# Substitutions at the interface of a minibinder and a cupin

The target was a cupin from Paracoccaceae: MPKIVVTGHENGASVVAKSFDRPTGYFDTMPAFSAVLVWSTGETCSIPLTGDFDASARASVLPAAGEVNLMIVTYPPDRTPMPEGFDPAKFGAEMLSKLPGLAEKFEENGMHTTDTIDFGVILEGALVLKLDDEQTVALSAGDIVVQNGTRHGWSNPGDTPTTVAFTMVGARRA

The starting binder was: MSFLEKVEWLPEENPLAFAITLWFASDELERYEEAVEEGDFEEAEEVLEEIEEKFDKALEKYMKDSGL

Modelled complex:
């Protein structure tokens, strides 16, 4: 089972502060899609670690300037059929509820732009990065994509789910 | 049968992107289904025109093929 290990300090000594199974954030309205905010440095981004991380307490899954957030996303294969009885309004409500801040950045075609620098590591599966002017980049497990606040979208041309770890750094757009 | 069940065979190969497209049209889709259920085919046609003006040609093709 994949796990998340968070280190910290206890009386100045290094310790394991928290260790837990990697969470999933599967959508009720689209069960093949998962997106979850796993960790955040907080806006001050300070050492030692203070407090507990609680994703549900955040107004946005996106990092503020200087904040670093870790998200894990699982993309269904492109050929995955739409769920039976799919309700677009409920899907939209779920997007806003589970991915506040990010959901508002989506365009109607699935392209999106955030004020972040993202380090995306493909953990498993295949993925296609879509950029402007029909530019595409094929990616596979072990590949890394660095996004500099660029408008983009994703597709999964493979037969299995694709999981990506996104480390997102809140950035200032000039 | 809902409108979305009628369009399940769209040649879209990205279900997440398609779900987002449908989300952006959800008010229009709800108005369309209500109009059809009530037999208000003039309103249904007006809603289809609104969708055509807002969204991808692929979506509008499936709505037209629904036989309204």
């Amino acid at each position: 089972m994949p796990k998340i290990v968070v280190t910290g300090h206890e009386n100045g000594a290094s310790v394991v502060a928290k260790s837990f199974d990697r969470p999933t954030g599967y959508f009720d309205t689209m069960p093949a899609f998962s997106a979850v905010l796993v960790w955040s440095t907080g806006e001050t981004c300070s050492i030692p670690l203070t407090g507990d991380f609680d994703a549900s307490a955040r107004a946005s899954v996106l990092p503020a300037a200087g904040e670093v957030n870790l998200m894990i996303v699982t993309y269904p294969p492109d050929r995955t059929p739409m769920p039976e009885g799919f309700d677009p309004a409920k899907f939209g409500a779920e997007m806003l509820s589970k991915l506040p801040g990010l959901a508002e950045k989506f365009e109607e075609n699935g392209m999106h732009t955030t004020d972040t620098i993202d380090f995306g590591v493909i953990l498993e599966g295949a993925l296609v990065l879509k950029l402007d002017d029909e530019q595409t980049v094929a990616l596979s497990a072990g590949d890394i994509v660095v996004q500099n606040g660029t408008r983009h979208g994703w597709s999964n041309p493979g037969d299995t789910p694709t999981t990506v770890a996104f480390t997102m750094v809140g950035a200032r757009r000039a | 049968m809902s409108f979305l069940e009628k369009v399940e065979w769209l040649p879209e190969e990205n279900p997440l992107a398609f779900a987002i497209t449908l989300w952006f049209a959800s008010d229009e889709l709800e108005r369309y289904e209500e109009a059809v259920e009530e037999g208000d085919f003039e309103e249904a046609e007006e809603v289809l025109e609104e969708i055509e003006e807002k969204f991808d040609k692929a979506l509008e093709k499936y709505m037209k093929d629904s036989g309204l």

All structures and binding outcomes described here were computed, and none was measured.

## The aromatic residues of helix 2

Round 1 made the binder substitution W23M, at a large predicted loss. W23 had lain against the target's helical residues G92, M95, L96 and A103, whereas the variant could not be placed reliably. A flexible methionine probably could not replace the broad indole ring on this nonpolar surface.

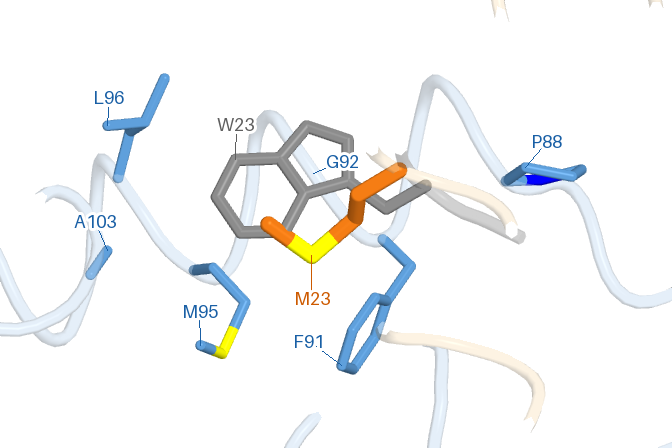
W23M near target F91, G92, M95, L96 and A103, with the old side chain gray, the new one orange and target residues blue. Only one of the repeated predictions is pictured each time, with dashes for its possible hydrogen bonds; only those that persist from model to model count as bonds in the text.

In round 2, F24L was predicted to bind worse. Leucine still met target E107 and E108, but binder I20 lost contact with E108, and binder S26 with target P88. The larger ring may have helped to seat the whole helix.

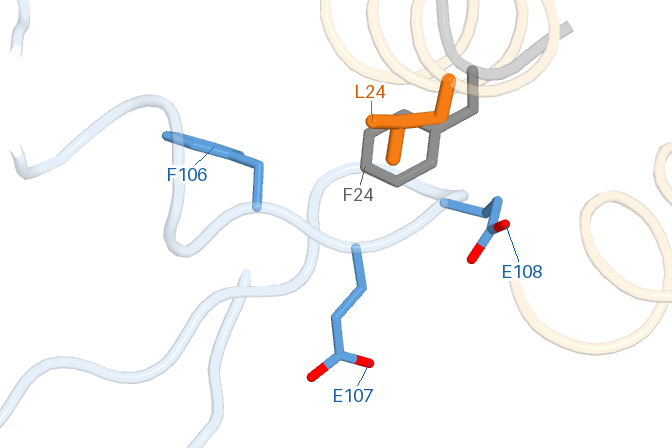
F24L beside target F106, E107 and E108.

## The flanking helices

Round 3 introduced P11K/V47I, a predicted gain, and this variant replaced the starting design as the baseline. Neither original residue had touched the target consistently. K11, in helix 1, now reached target M82, while I47, in helix 3, remained outside the interface. Binder A58 and K61 gained contact with target E108, and K61 a salt bridge to E107, although contacts with target P88, Y75 and M30 were lost. The pair may have adjusted how the bundle sat, but neither substitution could be credited alone.

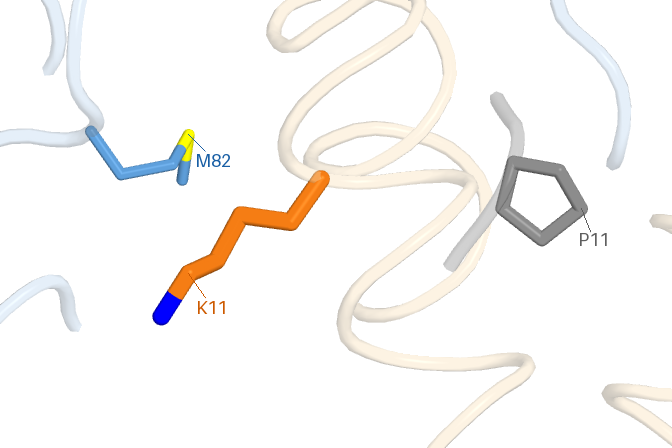
P11K near target M82, with the old binder laid onto the new pose.

With K61R/K64Y in round 4, predicted affinity was far lower. Binder K61 had formed salt bridges with target E107 and E108; arginine instead lay toward M111, K130 and L131. Y64 hydrogen-bonded to target E134, which the lysine had only grazed, but binder T21 lost its backbone-to-backbone hydrogen bond with E108. The new contacts apparently did not compensate for a weakened hold on that loop.

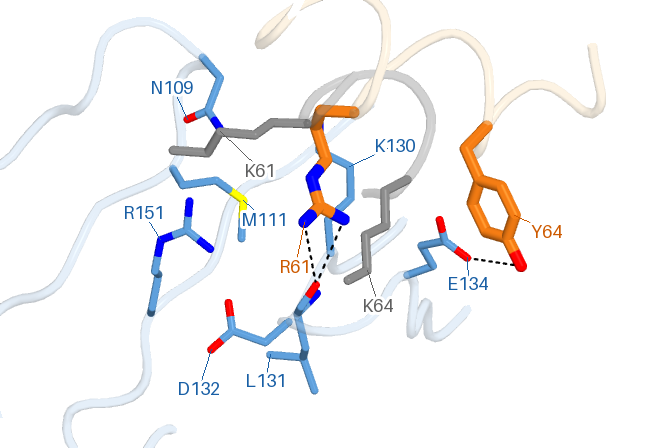
K61R/K64Y among target N109, M111, K130, L131, E134 and R151, with the old binder laid onto the new pose.

## The start of helix 2 and its neighbours

Round 5 tested N14E/L16V, which was predicted to bind much worse. Binder N14, in the loop before helix 2, had lightly touched target D78, K130, W154 and S155, and L16 had rested against M30, F33 and P76. The variant had no dependable binding position. Glutamate may have been repelled by D78, or valine may have been too short for the hydrophobic patch.

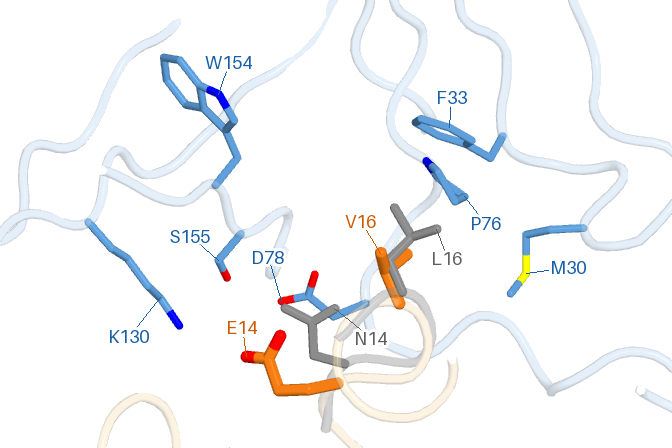
N14E/L16V near target M30, F33, P76, D78, K130 and W154.

A large predicted loss accompanied F18Y/A19S in round 6. Position 18 still met target M82, and position 19 still met F86 and F91, but binder L16 parted from target P76, and I20 from F91. Each substitution added a hydroxyl to a nonpolar contact, plausibly at a cost in desolvation.

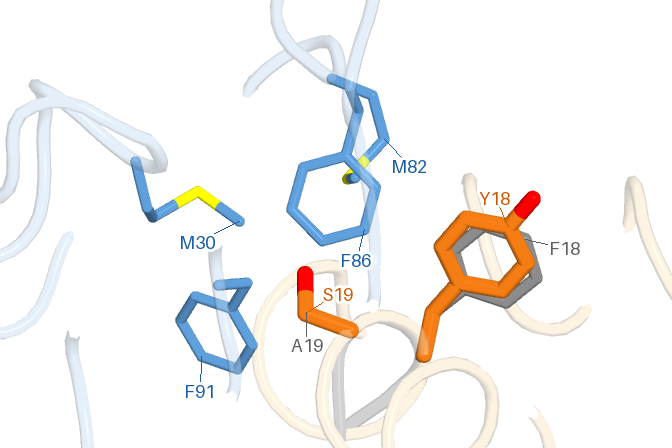
F18Y/A19S beside target M30, M82, F86 and F91.

K57Q, in round 7, left predicted affinity about the same and was not kept. This helix 3 lysine had only brushed target E108, and glutamine made no lasting contact, so the charge appeared dispensable.

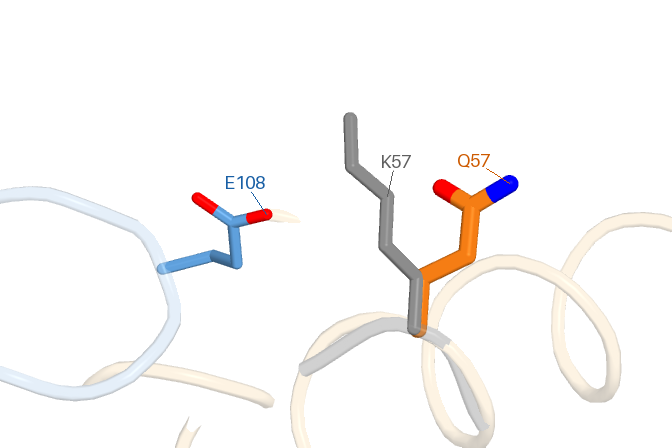
K57Q near target E108.

In round 8, L16M/L22M was predicted to bind better and became the baseline. Binder M16 kept target M30 and F33 and exchanged P76 for F91. M22 kept target P88 but lost F86, while binder A19 regained M30. Methionine's flexible reach may have suited the patch around position 16, although its effect was not separated from that of L22M.

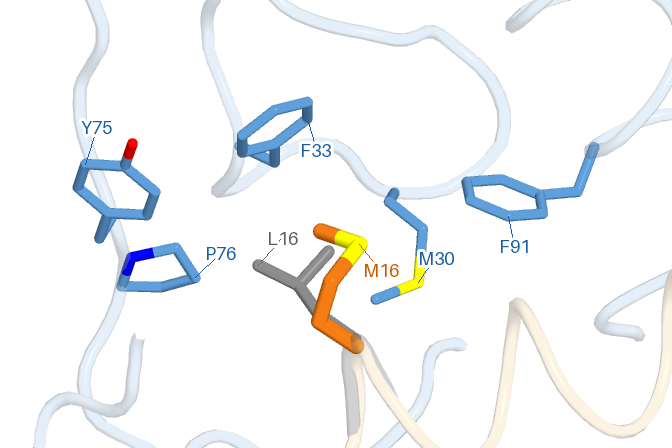
L16M among target M30, F33, Y75, P76 and F91.

## The face of helix 2

Round 9 brought A19E/L29Q and a steep predicted loss. Binder A19 had sat against target M30, F86 and F91, and L29 against P88; the variant could not be positioned with any certainty. Burying a carboxylate among those hydrophobic residues was a likely cost, though the more polar residue at 29 may have contributed.

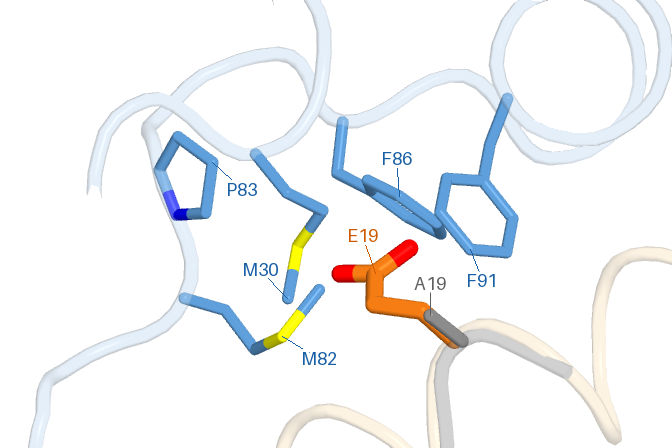
A19E near target M30, M82, F86 and F91, with the variant laid onto the earlier design's pose.

The round 10 pair, S26A/K61A, was expected to hurt binding. Alanine at 26 preserved the contacts with target P88 and A89. At 61 it touched only target N109, giving up the salt bridges and the packing against E108, and binder W23 also left target L96. Shortening the side chain at 61 was a plausible cause, but was not tested alone.

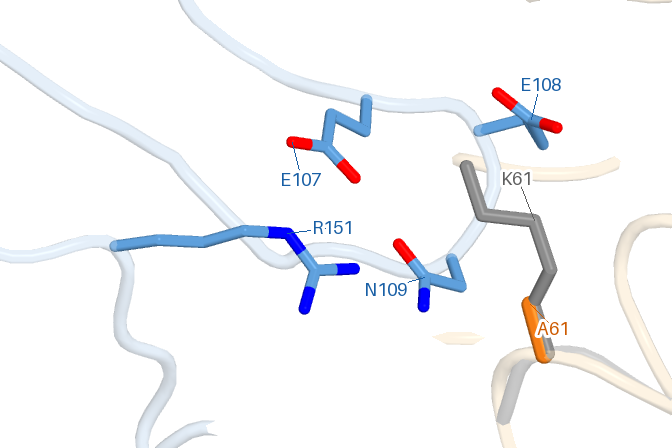
K61A beside target E107, E108, N109 and R151.

For P15V in round 11, predicted affinity was higher, and the variant became the baseline. Proline had contacted target D78 and M82. Valine kept M82, added M30 and T80, and formed a backbone hydrogen bond with D78. Proline lacks an amide hydrogen, so freeing this donor at the start of helix 2 probably helped. Binder N14 and M16 also gained target D78 and P76, respectively, while A19 lost M30 and W23 lost L96.

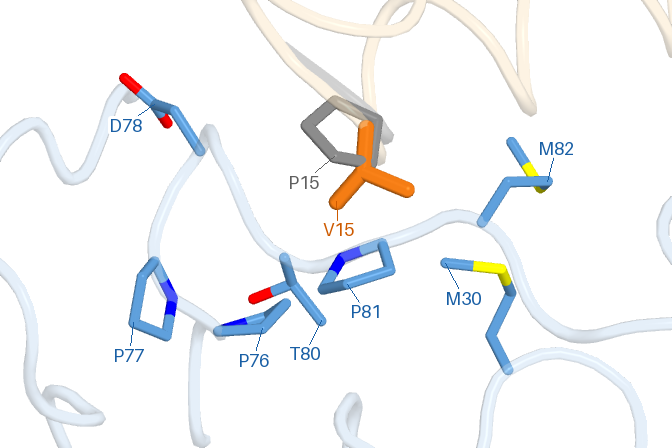
P15V among target M30, P76, D78, T80 and M82.

## The rim and the adjoining hydrophobic patch

Round 12 applied E30I/D65N with no appreciable predicted change, and the baseline stood. Binder position 30 only skimmed target A89 in either form. In helix 3, N65 retained target N109 and M111, replaced the aspartate's salt bridge to R151 with a hydrogen bond, and bonded to the backbone of L131. Relief of repulsion from target D132 may have offset the lost ion pair.

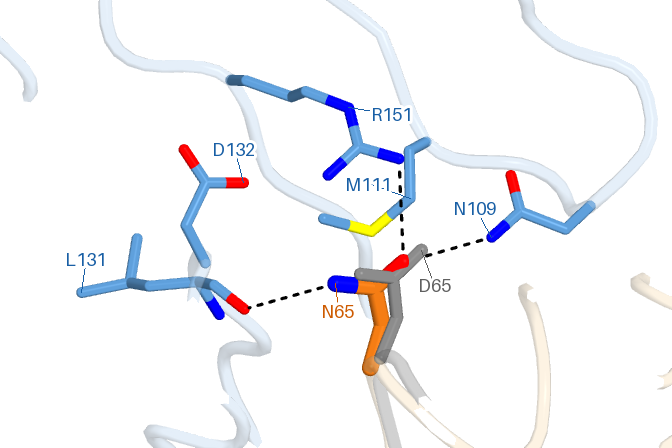
D65N near target N109, M111, L131, D132 and R151.

E13D/A19Y, in round 13, was predicted to bind worse. Binder Y19 kept target F86 and F91, added M30, M82 and P83, and hydrogen-bonded to the backbone of T29. However, the shorter D13 lost the salt bridge to target R79, and binder V15 lost M30. Either the broken ion pair or crowding by tyrosine could have outweighed the added contacts.

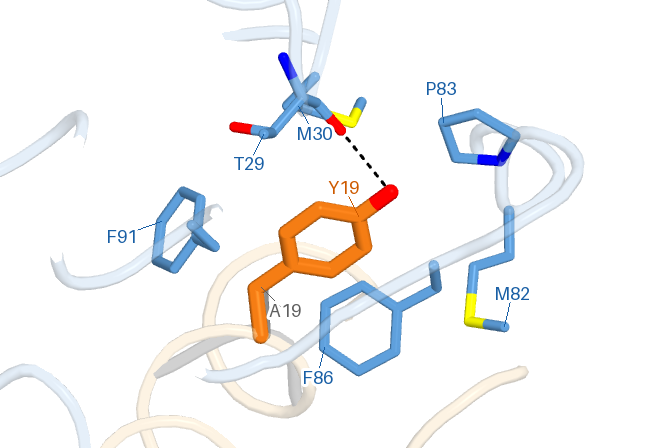
A19Y among target T29, M30, M82, P83, F86 and F91.

In round 14, V15L/K61M was predicted to bind about as well as the baseline and was not adopted. Binder L15 preserved the backbone bond to target D78 and extended its packing to P76 and D78. M61 lost the salt bridges but still lay against target E108 and N109. Packing at 61 may therefore have mattered more than charge, unless a gain at 15 masked a loss.

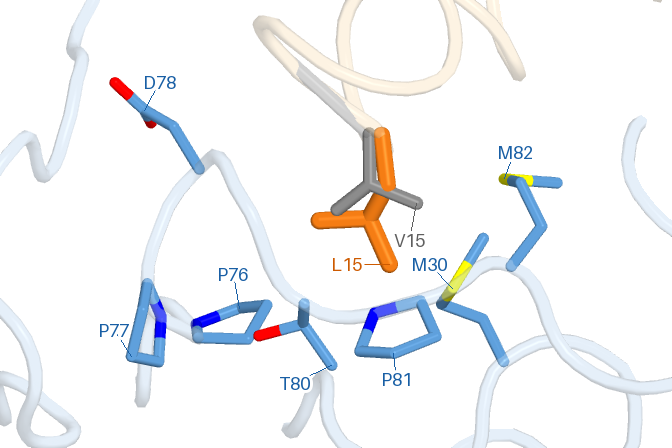
V15L among target M30, P76, D78, T80 and M82.

Predicted affinity was much lower with A17L/F18L in round 15. Binder A17 had scarcely reached target E108 and N109, whereas leucine pressed against N109; position 18 still met M82. Despite some new contacts elsewhere, binder K11 lost target M82, I20 lost F91, and T21 lost its backbone-to-backbone bond with E108. Extra bulk at 17 or the missing ring at 18 may have unsettled the helix.

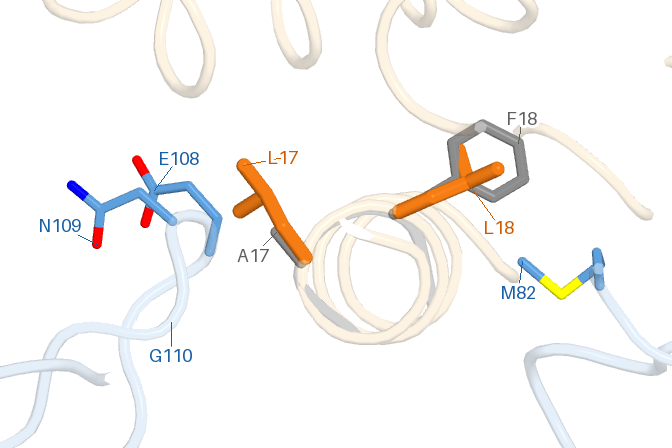
A17L/F18L near target M82, E108, N109 and G110.

Round 16 made S66P, a predicted loss. Serine had hydrogen-bonded to target K130, while proline made no persistent contact. Binder Y62 gained a bond to the backbone of target N109, but the T21 backbone bond, the A58 contact with E108 and the K61 salt bridge to E107 disappeared. Proline may have distorted the end of helix 3 as well as removing the hydroxyl.

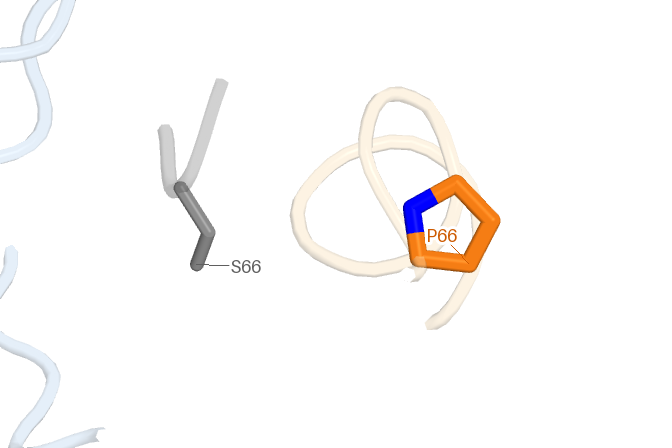
S66P, with the old binder laid onto the new pose and no target residue close enough to be drawn.

## The interface as a whole

The best design was the round 11 baseline, which carried P11K/P15V/L16M/L22M/V47I. It had a confidently modelled interface and was predicted to bind far better than the start.

Its sequence was: MSFLEKVEWLKEENVMAFAITMWFASDELERYEEAVEEGDFEEAEEILEEIEEKFDKALEKYMKDSGL

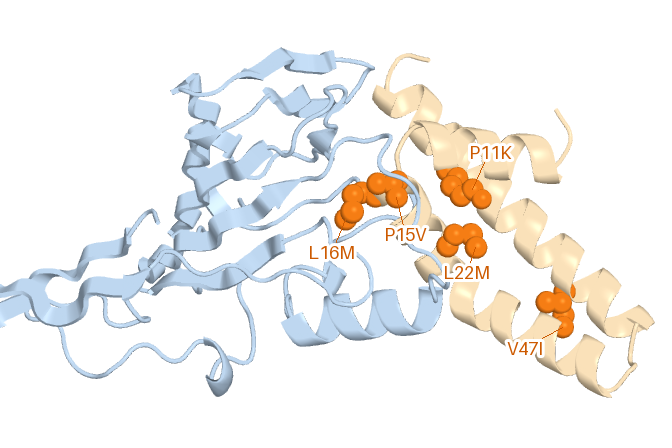
The final complex, with the target pale blue, the binder pale orange and side chains that differ from the start shown as orange spheres.

The predictions favored a largely hydrophobic helix 2 at the centre of the interface. They preferred tryptophan at binder position 23, against target F91, G92, M95 and A103, and phenylalanine at 24, against E107 and E108. Position 15 suited valine, and possibly leucine, with a backbone amide free to bond to target D78. Paired substitutions pointed more tentatively to methionine at 16 and 22, phenylalanine at 18 and alanine at 17 and 19. Binder I20 and T21 were never varied, but losing their respective contacts with target F91 and the E108 backbone consistently accompanied predicted losses.

At the rim, the predictions were consistent with glutamate at binder position 13 for target R79, lysine or perhaps methionine at 61 along E108 and N109, and serine at 66 for K130. Positions 30, 57 and 65 appeared tolerant. The predictions disfavored smaller side chains at 23 and 24 and proline at 15 or 66. With less certainty, they also argued against polar or charged groups facing the target's M30, F86 and F91 patch, and against arginine or alanine at 61.